Mutations in a minibinder against polynucleotide kinase

The target is polynucleotide kinase from Hyphomicrobiales, or one domain of it: MNMQAGADARIIYLDVDGVVTTVAYQRQAGRDRLNPVQVARVAALVREFDARVVVSSTWRVDDCRPTLIEAGLPETCFHPDWRTAILPTSRDAETGAMRPAEQAGRGDEISEHATRNRITRYLILDDVEVGPAHAGRHVRPMAECGLSEADGILARRLLAGMADAPPRMGRAGTVPSSVDLRSRRD

The starting binder has 87 residues: MSFPERFDKFHLALLEMMEGVDEEALAEYRAIKDRLYEALKEYSEAEELGEGGEMSLEEARREMDEAKQEIADILGIPFEEVEEINA

Predicted complex (target, then binder):
């Protein structure tokens, strides 16, 4: 099957550092430890919206899913294409030379993933700027704090507002607007 | 209380006042909140270091006031009430 069940699922593009762990947290809890309170906030969003997680973090260089699951994400929450690609740094098409870094980054990797997977309903949890293409789709925690209670509330409201297109917005008729159906009175 | 913690309390208080706003206003608020946070951070750093920041104290204050006014507009409350929440 070319399309997975839940193709219209809401997607959470999840960063790790500055979102579900911080420098301060790791100093107290240990290197590479994720904050279970912050992970629980993501897990709550996953459960409420039946959302799928895609990892957009530098942690995705390795398979970080077991670490996220151990910290509290549901085992089944990951999108089949569970991580954004590491795009080639922007290269000049004529020379192959590297372009300046401001032309590449997190937002482009997310856009590439969303386009390839036909994702239209998504939220980004990331402490870095992701660009205007993602306006209205980004909750940006303060990196030194990570995903706060307020950030979680904002994320929930933005995800809740990602309604399917209303099937009857502004239209006058019913789904079967055929005159044949309406002309049958009995 | 640290600056990030004070800002998070302010952010939470604003969200509680936005219970009835629509999704477009929430999306707009997010960008304004981020600009306000960065302006407050720049102001605090410039004040601590003197004029060491990239943005002058006057520029940072102007950016802060602009963002607060946009928040006030979204909430339909006076600028002074946003200031009281930020206190």

The target site comprises loop residues between Glu129 and Ser148 and a helical stretch from Glu149 to Leu158, mixing charged and hydrophobic side chains. All structures and binding effects are computed, not measured. Each variant is built on and compared with the reference, the best design so far. The first reference is the starting binder, whose placement on the target is too uncertain to assign contacts.

The first variant changes binder phenylalanine 7 to lysine in helix 1 and arginine 30 to tyrosine in helix 2. The predicted effect on binding is detrimental. No reliable binding mode emerges, and neither mutation can be singled out.

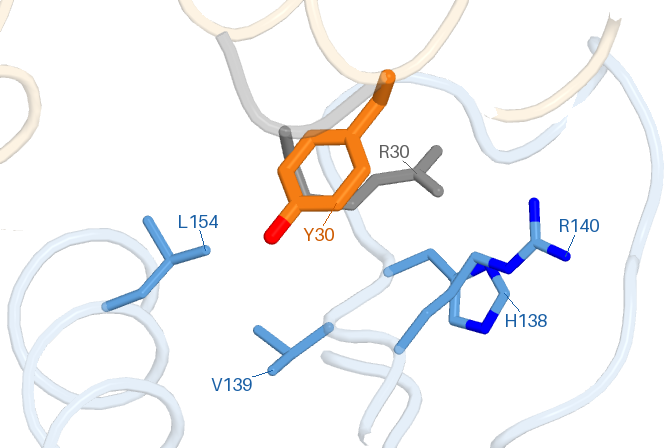
Arginine 30 to tyrosine, with the old side chain gray, the new one orange, and target His138, Val139, Arg140 and Leu154 blue. Throughout, dashed lines are the polar contacts of just the one model drawn; a bond that most other predictions lack is treated as absent in the text.

Within binder helix 1, changing leucine 15 to tyrosine decreases the predicted affinity. The placement stays uncertain, so contacts offer no explanation.

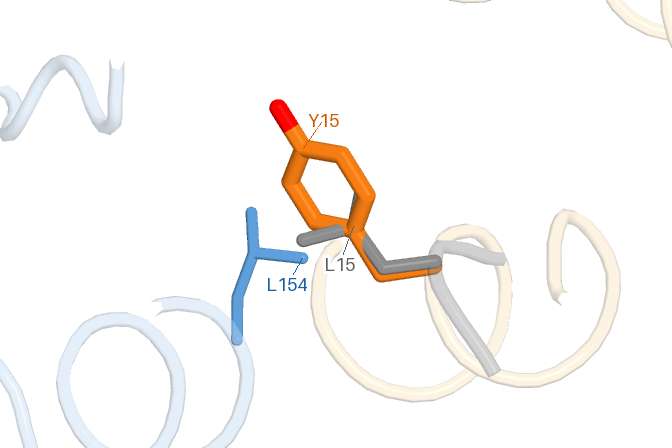
Leucine 15 to tyrosine beside target Leu154, with the old binder superposed on the new pose.

Pairing leucine 15 to tyrosine with tyrosine 37 to methionine, in helix 2, is computationally classed as affinity-reducing. The complex remains ill defined, and methionine's own contribution is unknown.

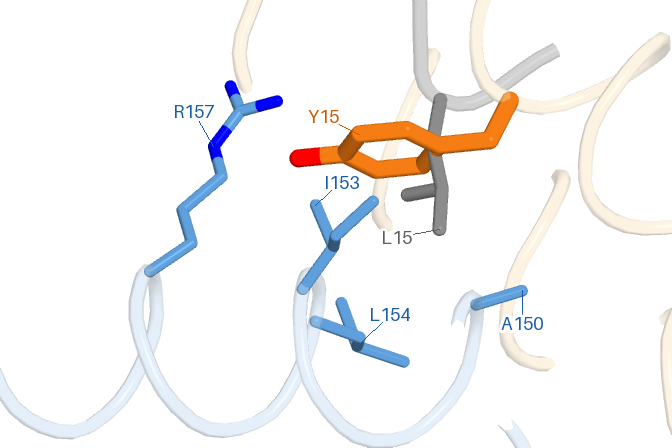
Leucine 15 to tyrosine with target Ala150, Ile153, Leu154 and Arg157.

If the binder instead changes leucine 15 to phenylalanine, the complex is expected to be less stable. Both aromatic replacements lose, which may mean that a bulky ring fits poorly here, though no dependable structure supports this.

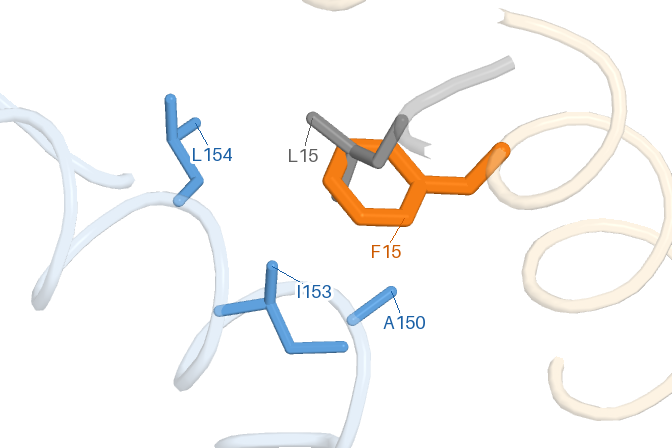
Leucine 15 to phenylalanine with target Ala150, Ile153 and Leu154.

For proline 4 to isoleucine, early in helix 1, affinity is estimated to be lower than that of the reference. The model is too uncertain to show why.

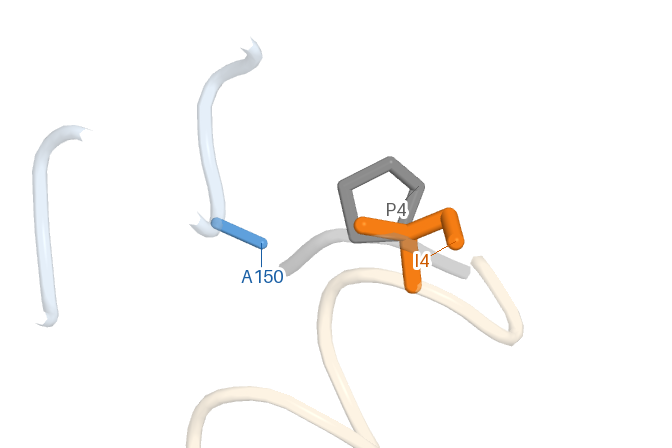
Proline 4 to isoleucine beside target Ala150, with the old binder superposed on the new pose.

A helix 2 variant, leucine 26 to tyrosine with tyrosine 37 to phenylalanine, is predicted to perform worse than the reference. Its docking is unresolved, and the effects of the added ring and the removed hydroxyl cannot be separated.

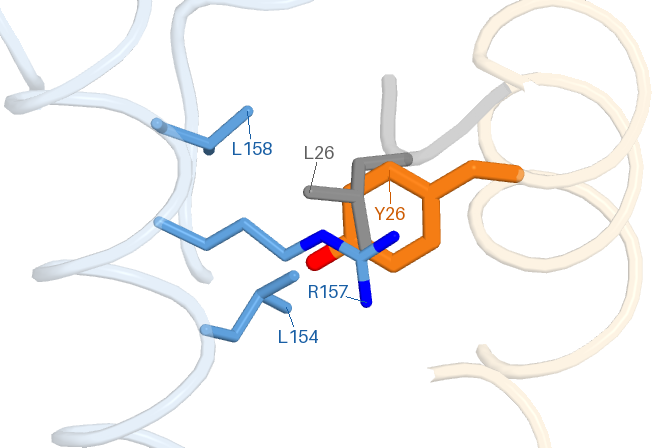
Leucine 26 to tyrosine with target Leu154, Arg157 and Leu158.

In the loop after helix 1, the computed effect of methionine 18 to phenylalanine is detrimental. A rigid ring replaces a flexible chain, but no trustworthy contacts link this to the loss.

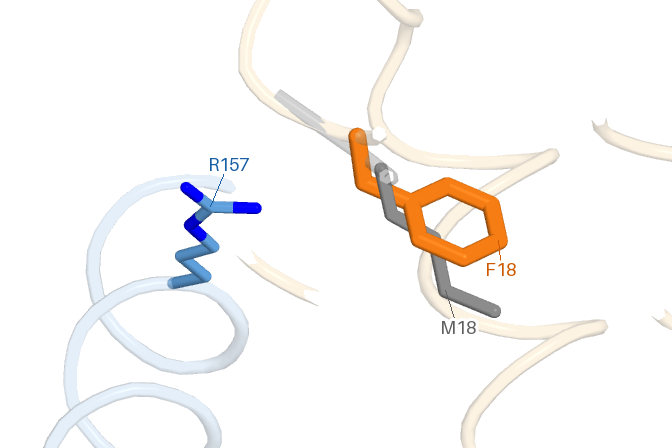
Methionine 18 to phenylalanine with target Arg157.

Changing histidine 11 to phenylalanine and leucine 15 to glutamate, both in helix 1, decreases the modelled affinity. The binder still lacks a settled position, leaving the cause open.

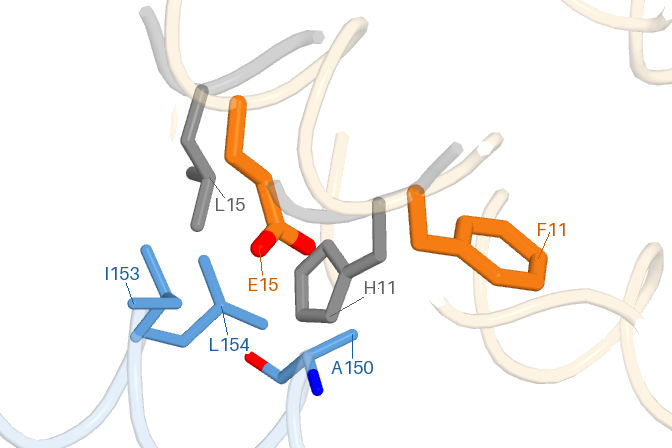
Histidine 11 to phenylalanine and leucine 15 to glutamate near target Ala150, Ile153 and Leu154, with the old binder superposed on the new pose.

Proline 4 to histidine with leucine 15 to glutamate is predicted to be affinity-reducing, again without interpretable contacts. None of the mutations so far is carried forward.

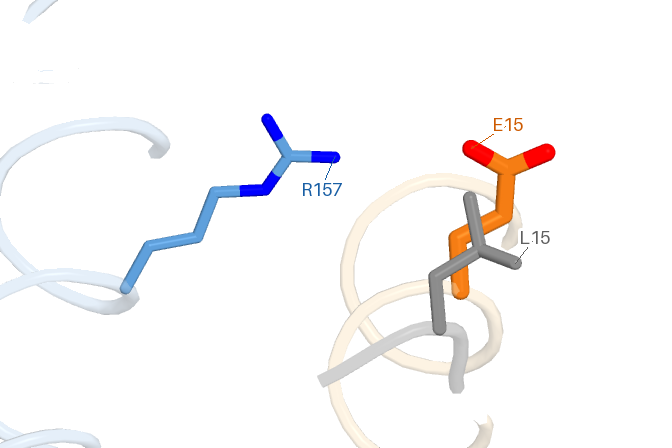
Leucine 15 to glutamate beside target Arg157, with the old binder superposed on the new pose.

If the binder changes histidine 11 to tyrosine in helix 1 and lysine 33 to arginine in helix 2, the complex is expected to be more stable. This variant becomes the reference, and its modelled position is well defined. Binder Tyr11 rests against target Ala150, while binder Arg33 forms a salt bridge with target Asp151 and a hydrogen bond to the backbone of target Arg140. Arginine's branched tip may bridge the target's loop and helix better than lysine can, although either mutation could account for the gain.

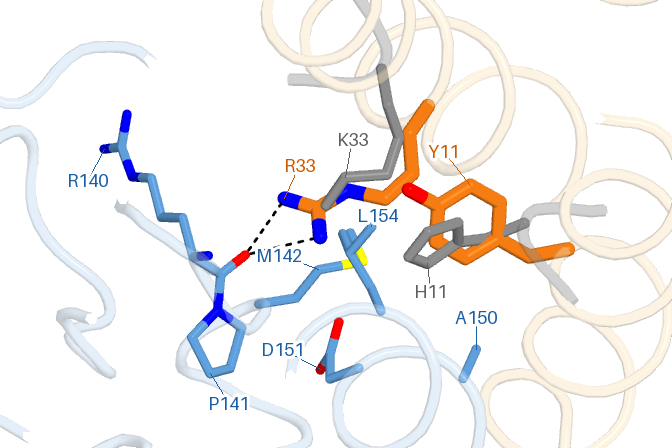
Histidine 11 to tyrosine and lysine 33 to arginine with target Arg140, Pro141, Met142, Ala150, Asp151 and Leu154.

The next variant combines methionine 18 to phenylalanine with tyrosine 37 to leucine. In the reference, the Met18 backbone hydrogen-bonds to target Arg157, while Tyr37 lies against target Met142 and Glu144 and hydrogen-bonds to the latter. Affinity is estimated to be far lower than that of the reference. The binder can no longer be placed reliably. Leucine cannot supply the tyrosine's hydrogen bond, a plausible cost, but Phe18 also loses on its own in the starting binder.

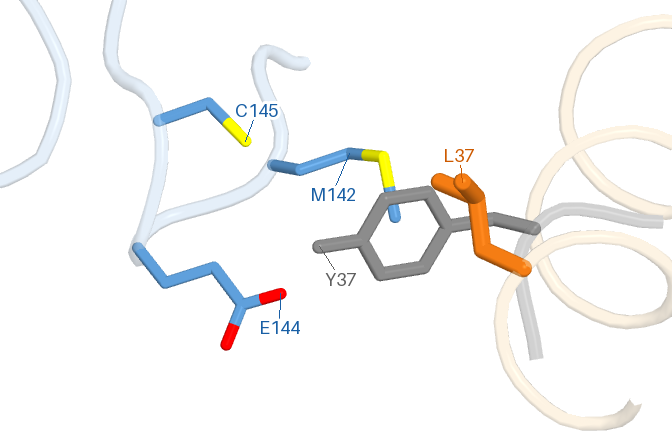
Tyrosine 37 to leucine near target Met142, Glu144 and Cys145, with the variant superposed on the reference pose.

Two loop mutations follow, glutamate 19 to aspartate and valine 21 to glutamine. Binder Glu19 has no persistent partner on the target, whereas Val21 touches target Leu154 and Leu158. The variant is predicted to perform worse than the reference and is dropped. Its placement becomes uncertain, perhaps because a polar amide suits the two leucines poorly, though the mutations are not tested separately.

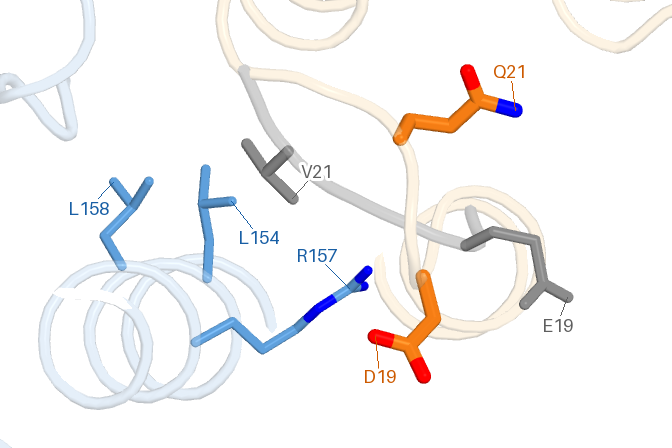
Glutamate 19 to aspartate and valine 21 to glutamine near target Leu154, Arg157 and Leu158, with the variant superposed on the reference pose.

Alanine 13 to leucine alters a helix 1 position that makes no lasting target contact. The predicted effect on binding is strongly favorable, and the variant becomes the reference. Leu13 does not engage the target either, but the binder shifts. Its Phe3 now meets target Cys145, its Leu15 target Ile153 and its Met18 target Leu154, while its Leu12 leaves Ile153. The larger side chain may act indirectly, by changing the packing within the binder.

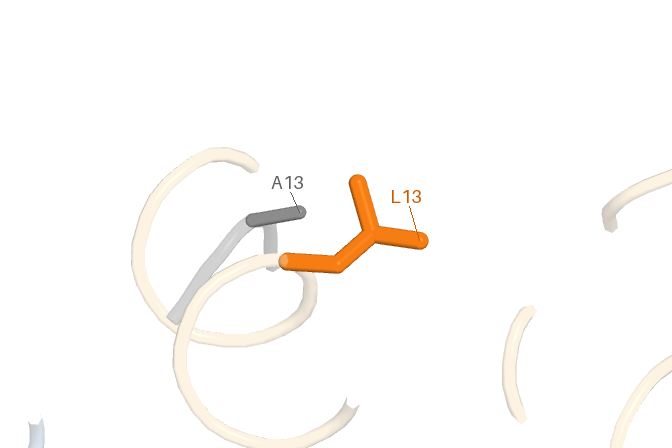
Alanine 13 to leucine, with no target residue near enough to draw.

Aspartate 8 to leucine replaces a helix 1 residue that hydrogen-bonds to target Ser148 and to the backbone of target Glu149 and Ala150, while lying against the similarly charged Glu149. The change sharply decreases the predicted affinity and is not kept. The binding mode is no longer defined. Aspartate probably caps the start of the target helix, with hydrogen bonds that outweigh the charge repulsion and that a leucine side chain cannot make.

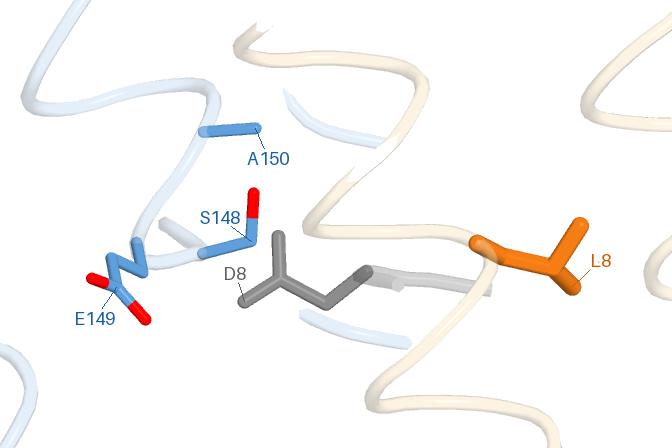
Aspartate 8 to leucine near target Ser148, Glu149 and Ala150, with the variant superposed on the reference pose.

Serine 56 to proline, in a loop, accompanies leucine 57 to glutamate, in helix 3. Neither original residue consistently touches the target. The pair is computationally classed as affinity-enhancing and joins the reference. The new residues also stay off the interface, so contacts do not explain the gain. Proline might stiffen the loop, or glutamate might favor the start of the helix.

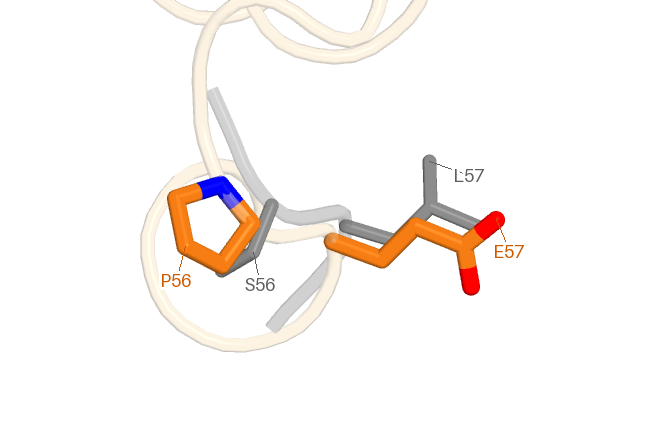
Serine 56 to proline and leucine 57 to glutamate, with no target residue near enough to draw.

Phenylalanine 7 to serine changes a helix 1 residue that sits against target Met142. With this mutation, the complex is expected to be much less stable, and the reference stands. The binder adopts a different pose, in which Ser7 has no regular target partner. A small polar group probably cannot replace the ring's hydrophobic contact, a reading consistent with the losing variant containing Lys7.

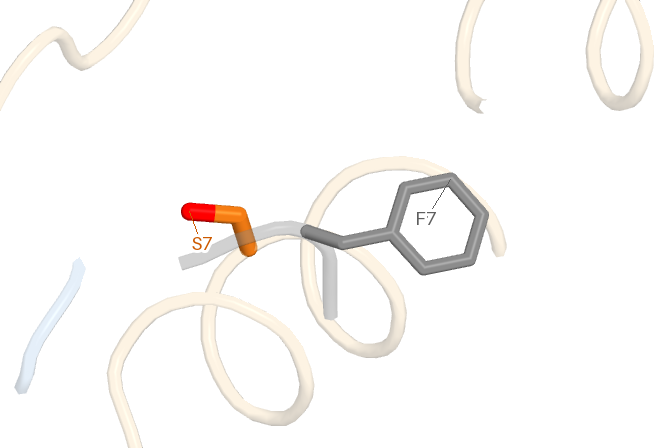
Phenylalanine 7 to serine, with the old binder superposed on the new pose and no target residue near enough to draw.

The best design carries Tyr11, Leu13, Arg33, Pro56 and Glu57 and is predicted to bind far better than the starting binder, through a confidently modelled interface: MSFPERFDKFYLLLLEMMEGVDEEALAEYRAIRDRLYEALKEYSEAEELGEGGEMPEEEARREMDEAKQEIADILGIPFEEVEEINA

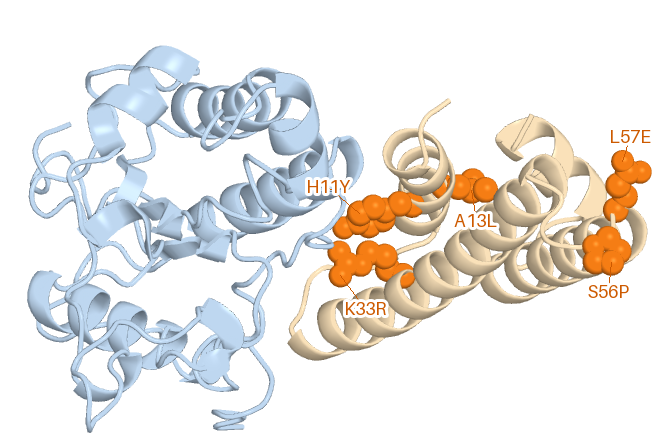
The final complex, with the target pale blue, the binder pale orange and the mutated side chains as orange spheres.

The predictions favor a binder that joins polar anchors to hydrophobic packing. On the target helix, binder Asp8 accepts hydrogen bonds around Ser148 to Ala150, and binder Tyr11 and Arg33 both engage target Asp151. On the target loops, the binder's aromatic Phe7 and Tyr37 cover Met142, with Tyr37 also hydrogen-bonding to target Glu144. Binder Arg30 pairs with target Glu129, and binder Phe3 and Pro4 meet target Cys145. Binder Leu15, Met18, Val21, Leu26 and Tyr29 supply nonpolar surface for the patch formed by target Ile153, Leu154 and Leu158.

Away from the interface, the predictions favor binder Leu13 and the Pro56 and Glu57 pair. They argue most clearly against a hydrophobic replacement for Asp8 or a small polar one for Phe7. More tentatively, because the evidence comes from paired mutations or uncertain structures, they disfavor rings at binder positions 15 and 18, an acid at 15, a polar residue at 21, and replacing Pro4 or Tyr37.